User: The target is UPF0235 protein S225a_22320 from Candidatus Brocadiales.

Target sequence: MIIIREVDGGVIVSVKVQPNASKDRVVGMHADQIKIAVTVAPEKGKANKAVIKVLSRLLGIKNSDIQIISGETSRDKKVFIKNISEEDINRVI

Starting antibody Fv: VH: QVQLLESGAVLARPGTSVKISCKASGFTLTDYTMHWVKQRPGQGLEWIGGNNPRKGKTMYDPKFQGRVTITADTSTSTVFMELSSLRSEDTAVYYCARDNGLSFDYWGQGTLVTVSS VL: DIQMTQSPSSLSASVGDRVTITCKASQDIENGLSWYQQKPEKAPKSLIYYAARLEDGVPSRFSGSGSGTDYTLTISSLQPEDFATYYCLQQYSSRATFGGGTKVEIK

Structure prediction before any mutation:
Amino acid sequence: MIIIREVDGGVIVSVKVQPNASKDRVVGMHADQIKIAVTVAPEKGKANKAVIKVLSRLLGIKNSDIQIISGETSRDKKVFIKNISEEDINRVI
Amino acid sequence: QVQLLESGAVLARPGTSVKISCKASGFTLTDYTMHWVKQRPGQGLEWIGGNNPRKGKTMYDPKFQGRVTITADTSTSTVFMELSSLRSEDTAVYYCARDNGLSFDYWGQGTLVTVSS
Amino acid sequence: DIQMTQSPSSLSASVGDRVTITCKASQDIENGLSWYQQKPEKAPKSLIYYAARLEDGVPSRFSGSGSGTDYTLTISSLQPEDFATYYCLQQYSSRATFGGGTKVEIK
């Protein structure tokens, strides 16, 4: 399964969230997902905001360019990232 | 305050060409694929093509390949569609639309092109 | 080429009815489907993106569902202002394809 799918306008990436971590960061690639650690508990909304912030800092883009499009209440999420290529993701992960 | 403002209605004769415009405001044109969509009177929506500035690509539906040209002028934030060798079946409303990658989220008001002898 | 078969082509319903419109894709489109409402002499309006995501400002009586090849737009309680034609669009391919449309008429 391809973990990064280019669409016209950006990419859709598969993310696995690790809550209750010691710091917010990208852990790495695991299976077919980008694993992201967040310090917050797995509460609705807080983990999602932390995921967006981690990706924003990593890619150097605005929070508004990052949208969770699936799995808002799940550790398994699909995230749309505007105006980013698969190559851009691969450079920083 | 995203807005797509299309050029005015056109009355044209068969065999001629028409070029219509779509001026974008409230966003950076080169961040989005811009599409053109045809709708004949009483008919459904028909995708014509789209210009992707990030990939430097324009894609067309095969039915329009060879008669339609979609271009963009980033200095004026304007997208154009030119349709040549006009026929009566080209009488339609033509919409421009912005593609955010997930949907066509903003549409122009539509440009009526009427082809009559 | 991805073909979108939309059904029904038209329907009549009363205020308060539940309305269901379907689109079937000729291949798996991985939720790369959006729904549009068009009223007479107006531009289409985006209702739903990524199969089930409601656009801002769209009433909650509209919902989208489905996956793979089969997708559904539902209006849970039809209102007079919902008289319109509805279209699905696939964007899984760089060559987008509209469904044929469904005209919804209020009795």
């Amino acid at each position: 399964m391809i973990i990064i799918r280019e669409v016209d306008g950006g990419v859709i990436v598969s993310v696995k969230v690790q809550p209750n971590a010691s710091k917010d960061r990208v852990v790495g690639m695991h299976a077919d997902q980008i694993k992201i650690a967040v310090t917050v508990a797995p509460e609705k909304g807080k983990a999602n905001k932390a995921v967006i912030k981690v990706l924003s800092r990593l890619l150097g883009i605005k929070n508004s360019d990052i949208q969770i499009i699936s799995g808002e209440t799940s550790r398994d999420k699909k995230v749309f990232i505007k105006n980013i290529s698969e190559e851009d993701i691969n450079r920083v992960i | 305050q995203v807005q797509l403002l299309e050029s005015g209605a056109v009355l044209a004769r068969p065999g001629t060409s028409v070029k219509i415009s779509c001026k974008a405001s409230g966003f950076t044109l080169t961040d989005y694929t811009m599409h053109w969509v045809k709708q004949r009177p009483g008919q459904g929506l028909e995708w014509i093509g789209g210009n992707n500035p990030r990939k430097g690509k324009t894609m067309y539906d095969p039915k329009f390949q060879g008669r339609v040209t979609i271009t963009a002028d980033t200095s004026t934030s304007t997208v154009f569609m030119e349709l040549s060798s006009l026929r009566s079946e080209d009488t339609a409303v033509y919409y421009c639309a912005r593609d955010n990658g997930l949907s066509f989220d903003y549409w122009g008001q539509g440009t009526l092109v009427t082809v009559s002898s | 080429d991805i073909q979108m078969t939309q059904s029904p082509s038209s329907l009549s319903a009363s205020v308060g009815d539940r309305v269901t419109i379907t689109c079937k894709a000729s291949q798996d489109i991985e939720n790369g489907l959006s729904w549009y409402q068009q009223k007479p002499e107006k531009a289409p309006k985006s209702l739903i993106y990524y199969a089930a995501r409601l656009e801002d400002g769209v009433p909650s009586r509209f919902s989208g569902s489905g996956s793979g090849t089969d997708y559904t737009l539902t209006i849970s309680s039809l209102q007079p202002e919902d008289f319109a034609t509805y279209y699905c669009l696939q964007q899984y391919s760089s060559r987008a394809t509209f469904g044929g449309g469904t005209k919804v008429e209020i009795k």

Model: None of these binders has been made or tested, so all structures and binding effects are predictions.

User: With each chain numbered sequentially, H: and L: marking the antibody chains and target residues unprefixed, what does H:Thr28Ser/H:Arg54His/L:Gly32Leu do?

Model: H:Arg54 lies against Asn83 and hydrogen-bonds to its backbone, while the other two make no steady contact. The mutant is a better predicted binder and becomes the best design so far. H:His54 stays against Asn83, H:Ser28 remains unengaged, and L:Leu32 reaches Val7 and Ile12. H:Asp31 gains backbone hydrogen bonds to Lys82 and Asn83, though H:Tyr32 loses its bond to Lys82. Covering hydrophobic surface with leucine may help, but no substitution is isolated.

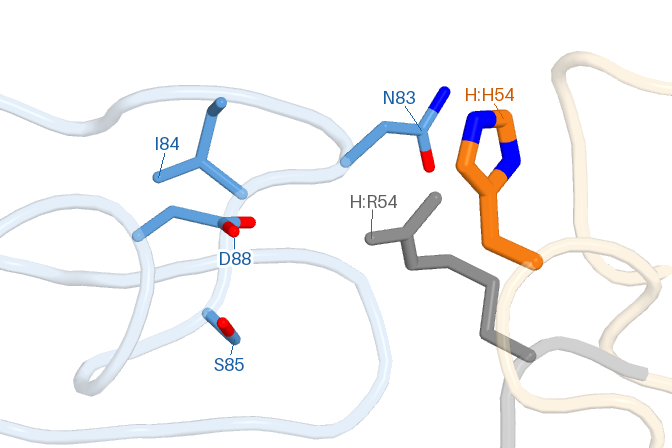
H:Arg54His is shown near Asn83, with the old side chain gray, the new one orange and target residues blue. Only one of the repeated predictions is pictured each time, with dashes for its possible hydrogen bonds; a bond that most other predictions lack is treated as absent in the text.

User: What about H:Leu102His?

Model: This CDR-H3 leucine rests on Phe80. Histidine is predicted to be very damaging, and the antibody can no longer be placed reliably. A polar ring probably suits this hydrophobic spot poorly.

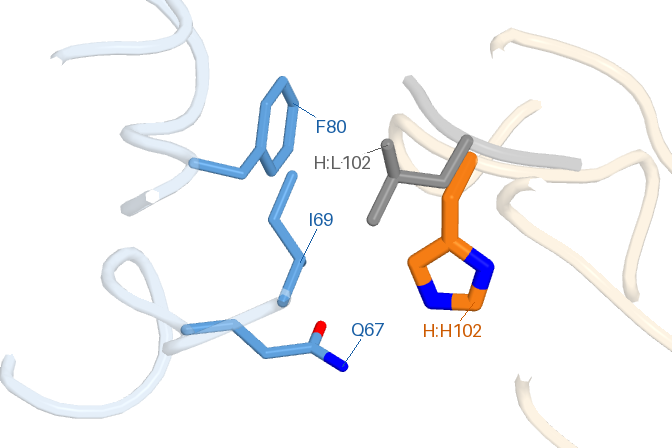
H:Leu102His is overlaid on the earlier pose beside Gln67, Ile69 and Phe80.

User: How does H:Thr33Lys/L:Leu32Ile/L:Tyr50Phe fare?

Model: H:Thr33 hydrogen-bonds to Asp8, L:Leu32 touches Val7 and Ile12, and L:Tyr50 lies on Ile69. The mutant is a far poorer predicted binder, with no dependable binding geometry. Lysine may be too long to replace threonine despite complementing Asp8's charge, but either light-chain change could also be responsible.

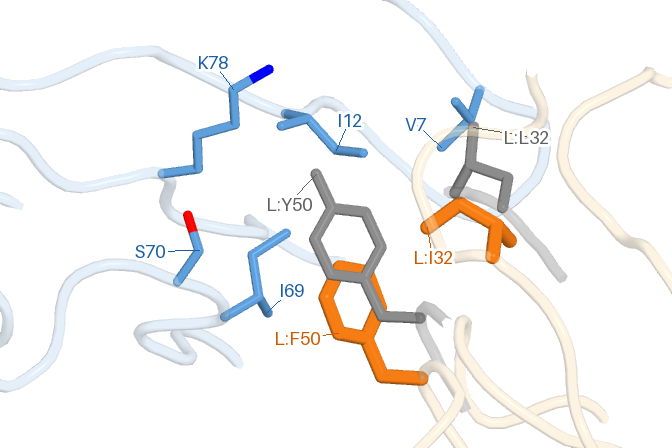
L:Tyr50Phe and L:Leu32Ile appear with Val7, Ile12 and Ile69.

User: And H:Asp31Ser?

Model: H:Asp31, in CDR-H1, hydrogen-bonds through its backbone to Lys82 and Asn83. The substitution is predicted to be neutral and is not kept. Serine makes the same bonds, presumably because they do not depend on the side chain.

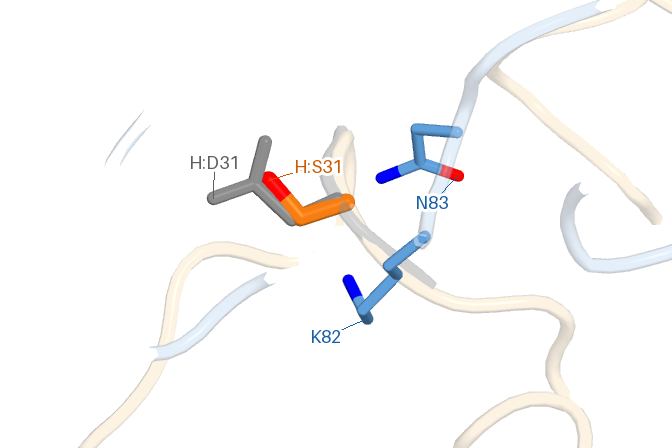
H:Asp31Ser is shown beside Lys82 and Asn83.

User: What happens with H:Tyr32Glu/H:Gly101Ile/H:Leu102Ser?

Model: H:Tyr32 leans on Lys82, H:Gly101 grazes Gly9 and Phe80, and H:Leu102 contacts Phe80. The combination is expected to hurt greatly, and no convincing complex emerges. Lost nonpolar contact and crowding where glycine stood are both plausible causes.

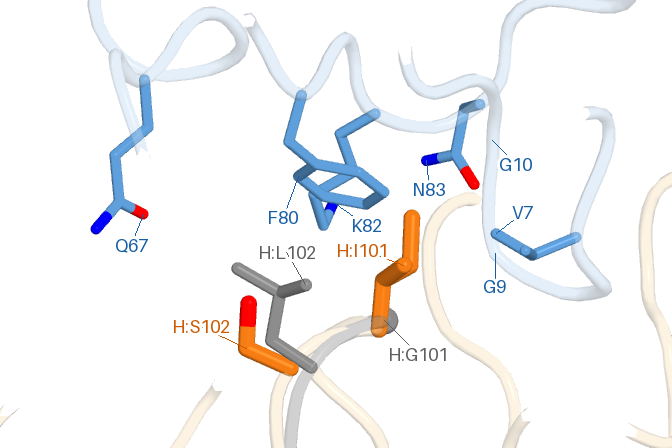
H:Gly101Ile and H:Leu102Ser are laid onto the earlier pose near Gly9, Phe80 and Lys82.

User: What does L:Tyr92Leu/L:Arg95Leu do?

Model: In CDR-L3, L:Tyr92 sits against Arg5, and L:Arg95 has no lasting target contact. The pair is predicted to be beneficial, giving a new best design so far. L:Leu92 still meets Arg5 and L:Leu95 gains no partner, so the contacts do not explain the improvement. Removing a positive charge from a loop facing Arg5 might contribute.

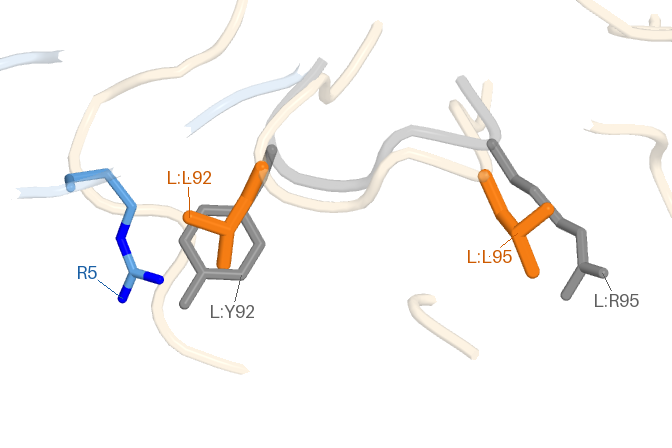
L:Tyr92Leu and L:Arg95Leu are drawn with Arg5.

User: How about H:Leu102Phe/L:Tyr50Leu?

Model: H:Leu102 touches Phe80, and L:Tyr50, in CDR-L2, touches Ile69. The mutant is far inferior by the score, and its placement is uncertain. Both replacements are hydrophobic, suggesting that shape matters at one or both sites.

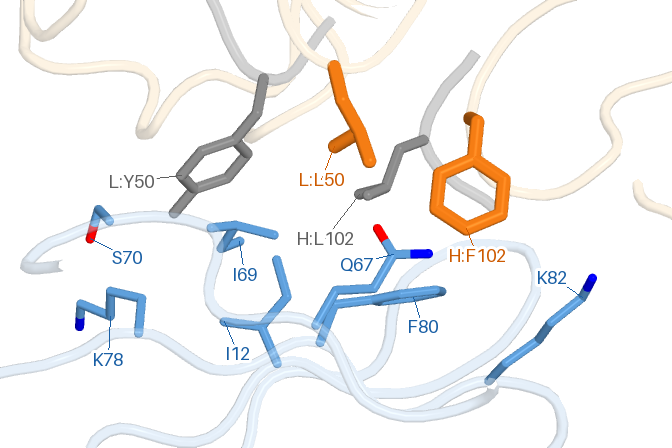
H:Leu102Phe and L:Tyr50Leu appear near Ile12, Ile69 and Phe80.

User: And L:Leu32Met/L:Tyr49Lys?

Model: L:Leu32, in CDR-L1, rests on Ile12, and the framework residue L:Tyr49 hydrogen-bonds to Gln67. This pair is predicted to be strongly deleterious. Methionine contacts Val7 instead, while lysine retains the Gln67 bond. Across the interface, H:Thr33 and H:Asn52 lose their hydrogen bonds to Asp8, although H:Lys55 gains one to its backbone. That disturbance around Asp8 may account for the cost.

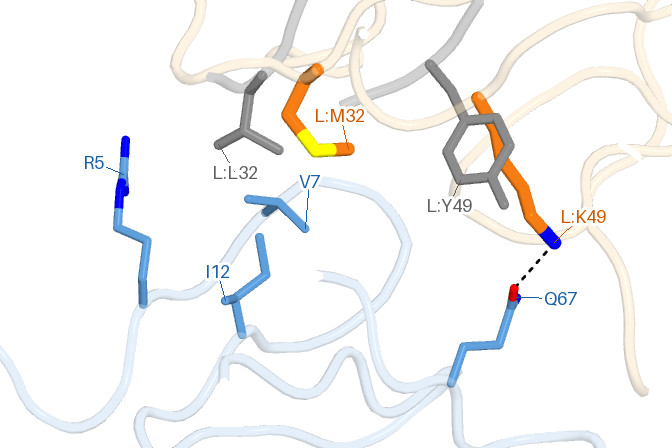
L:Leu32Met and L:Tyr49Lys are shown with Val7, Ile12 and Gln67.

User: What comes of H:Tyr32Pro/L:Tyr50Val/L:Arg53Trp?

Model: The tyrosines contact Lys82 and Ile69, respectively. L:Arg53, in CDR-L2, lies along Ile69, hydrogen-bonds to the backbone of Ile68 and Ile69, and forms a salt bridge with Glu72. The result is a much poorer predicted binder without a trustworthy pose. Tryptophan cannot reproduce arginine's charged network, a likely cost, though losing either tyrosine may also matter.

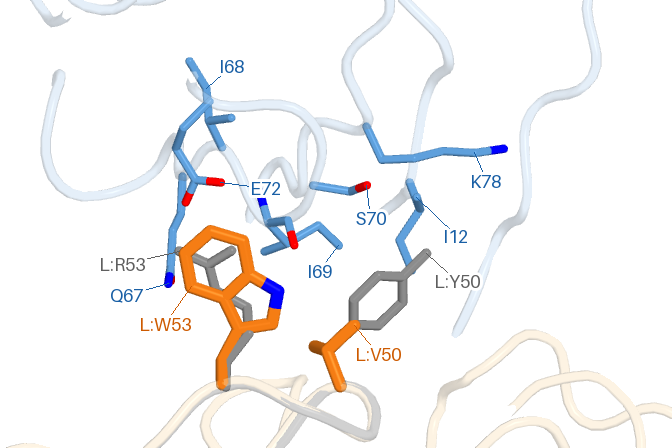
L:Arg53Trp and L:Tyr50Val are overlaid on the earlier pose by Ile68, Ile69 and Glu72.

User: What about H:Pro53Leu?

Model: This CDR-H2 proline has no consistent contact with the target. Leucine is expected to help, and the mutant becomes the best design so far. It makes no steady contact either, but its neighbors adjust. H:His54 loses a hydrogen bond to the Asn83 backbone, and H:Lys55 trades its Glu6 salt bridge and Val7 backbone bond for a bond to the Asp8 backbone. These contacts do not explain the gain; removing proline may let the loop settle more comfortably.

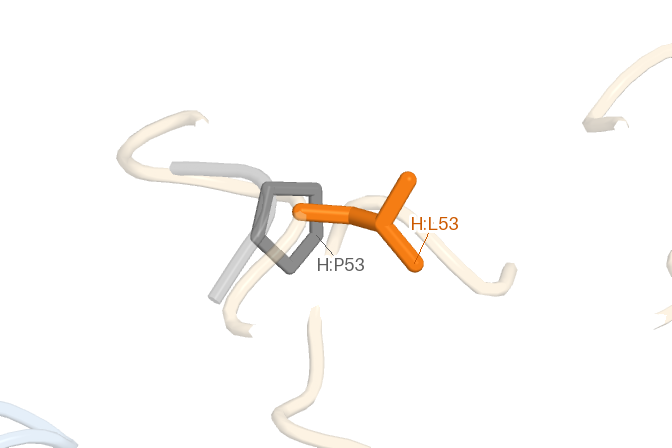
H:Pro53Leu is shown with no target residue close enough to draw.

User: And H:Lys55Arg, in the same loop?

Model: H:Lys55 now hydrogen-bonds to the Asp8 backbone. Arginine is inferior by the score, so lysine stays. Yet arginine lies against Glu6 and Asp8, forms a salt bridge with Glu6, and bonds to the backbone of Val7 and Asp8. The added contacts leave the result unexplained, though confining and desolvating the larger group could outweigh them.

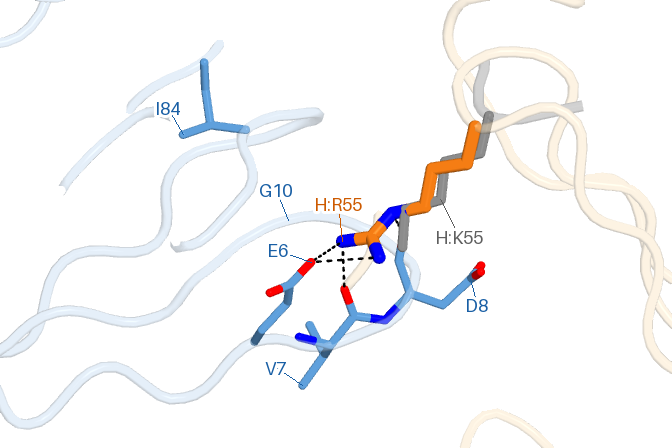
H:Lys55Arg appears beside Glu6, Val7 and Asp8.

User: What does H:Leu102Ile do?

Model: Leucine sits on Phe80. Its isomer is predicted to be highly damaging. Isoleucine still touches Phe80, and L:Tyr49 settles against Gln67, but L:Arg53 loses its bond to the Ile69 backbone. Branching nearer the backbone may disturb the fit, so this site appears to need leucine's shape as well as its hydrophobicity.

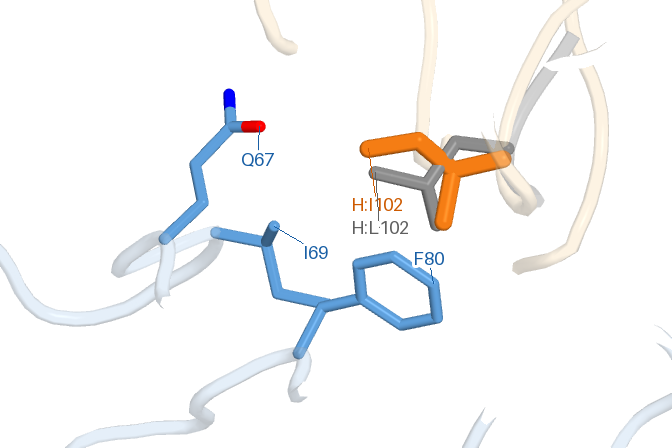
H:Leu102Ile is drawn with Gln67, Ile69 and Phe80.

User: And L:Leu92Ile?

Model: L:Leu92 rests against Arg5. Isoleucine is predicted to be tolerated, with about the same result, and is not adopted. It maintains the contact, as tyrosine also does, suggesting a site with loose demands on shape.

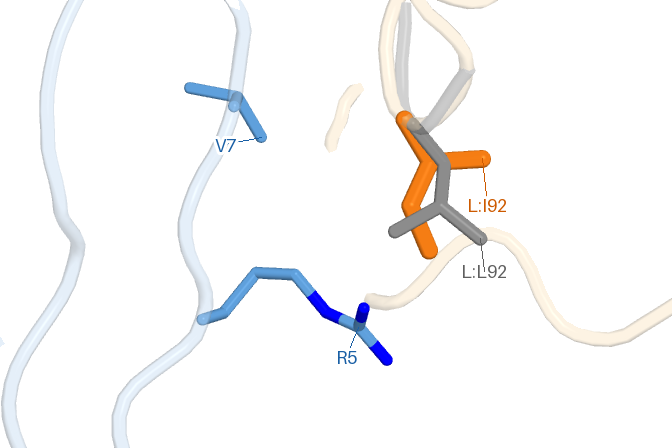
L:Leu92Ile is shown near Arg5 and Val7.

User: How does H:Thr33Tyr fare?

Model: H:Thr33, in CDR-H1, hydrogen-bonds to Asp8. Tyrosine is expected to hurt severely, leaving no credible docked arrangement. Its hydroxyl sits much farther from the backbone, and the ring probably cannot fit where short threonine reaches Asp8.

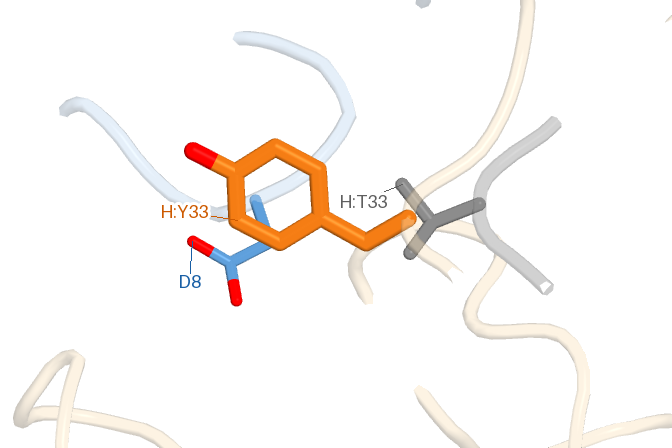
H:Thr33Tyr appears next to Asp8.

User: What about H:Asn100Asp/L:Arg53Gln?

Model: H:Asn100 only brushes Phe80 and Lys82, while L:Arg53 engages Ile68, Ile69 and Glu72. The mutant is a far poorer predicted binder. Aspartate remains in marginal contact. Glutamine keeps the Ile69 interactions but loses the Ile68 backbone bond and the Glu72 salt bridge. Those losses are a likely cause, though the new negative charge in CDR-H3 may contribute.

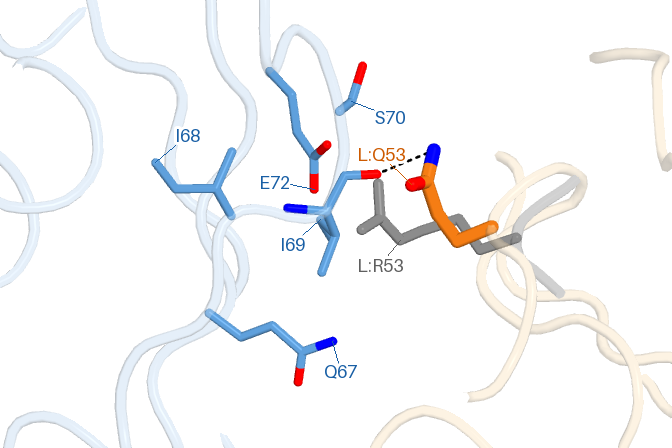
L:Arg53Gln is drawn with Ile68, Ile69 and Glu72.

User: And H:Leu102Gly/L:Arg53Gly?

Model: The leucine contacts Phe80, and the arginine spans Ile68, Ile69 and Glu72. Removing both side chains is predicted to be severely deleterious, and no well-defined complex results. Presumably two anchors disappear together, and the loops may also loosen.

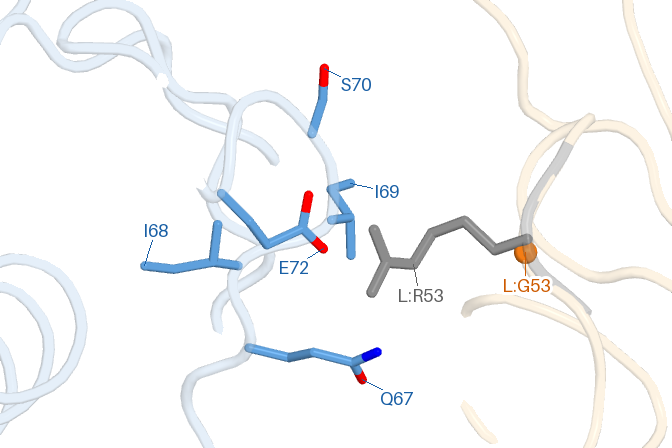
L:Arg53Gly is laid onto the earlier pose near Ile68, Ile69 and Glu72.

User: What happens with L:Glu30Gln/L:Tyr50His/L:Leu92Gln?

Model: L:Glu30 forms a salt bridge with Arg5, L:Tyr50 covers Ile12 and Ile69, and L:Leu92 touches Arg5. By the score, this mutant is far inferior. The antibody shifts: L:His50 meets Gly60 and bonds to the Arg57 backbone, the L:Gln92 backbone bonds to Arg57, and L:Gln30 has no steady partner. Contacts from other residues to Ile12, Ile69 and Lys82 also disappear. Giving up both charge pairing and nonpolar surface probably undermines the original placement.

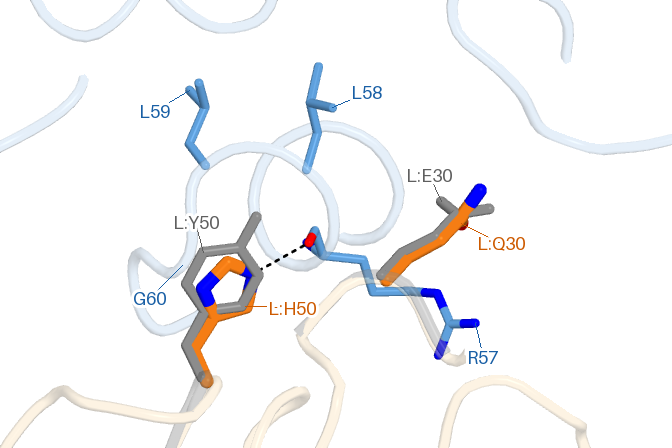
L:Tyr50His and L:Glu30Gln appear near Arg57 and Gly60, with the old binder laid onto the new pose.

User: Which design is best overall?

Model: It carries H:Thr28Ser/H:Pro53Leu/H:Arg54His/L:Gly32Leu/L:Tyr92Leu/L:Arg95Leu. It is a far better predicted binder than the start, with a confidently modelled interface.

Final sequence: VH: QVQLLESGAVLARPGTSVKISCKASGFSLTDYTMHWVKQRPGQGLEWIGGNNLHKGKTMYDPKFQGRVTITADTSTSTVFMELSSLRSEDTAVYYCARDNGLSFDYWGQGTLVTVSS VL: DIQMTQSPSSLSASVGDRVTITCKASQDIENLLSWYQQKPEKAPKSLIYYAARLEDGVPSRFSGSGSGTDYTLTISSLQPEDFATYYCLQQLSSLATFGGGTKVEIK

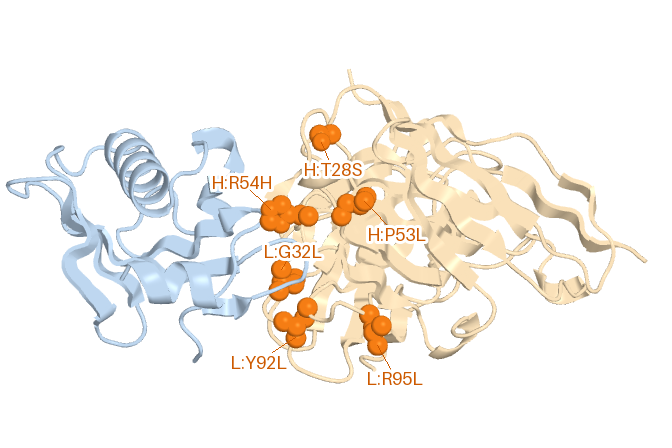
The whole complex shows the target in pale blue, the binder in pale orange and side chains that differ from the start as orange spheres.

User: What does this target want from a binder?

Model: The predictions favor close-fitting nonpolar cover for the strand residues Ile12, Ile69 and Phe80, supplied by L:Leu32, L:Tyr50 and H:Leu102. The evidence is clearest for H:Leu102, where even isoleucine is costly.

Around that patch, they favor short polar side chains, H:Thr33 and H:Asn52, at the loop residue Asp8, and the long, positive L:Arg53 at Glu72 and the nearby backbone. Acidic L:Glu30 pairs with Arg5, and L:Tyr49 bonds to Gln67, while H:Tyr32 and H:His54 lay their rings against Lys82 and Asn83. Apart from H:Thr33, these preferences rest on contacts or combined substitutions.

There is some latitude at H:Asp31 and L:Leu92, and leucine is favored over H:Pro53 without any steady target contact. The predictions argue against bulk at H:Thr33, reshaping H:Leu102 or making it polar, arginine in place of H:Lys55 and, less certainly, removing the charge of L:Arg53 or replacing L:Tyr50.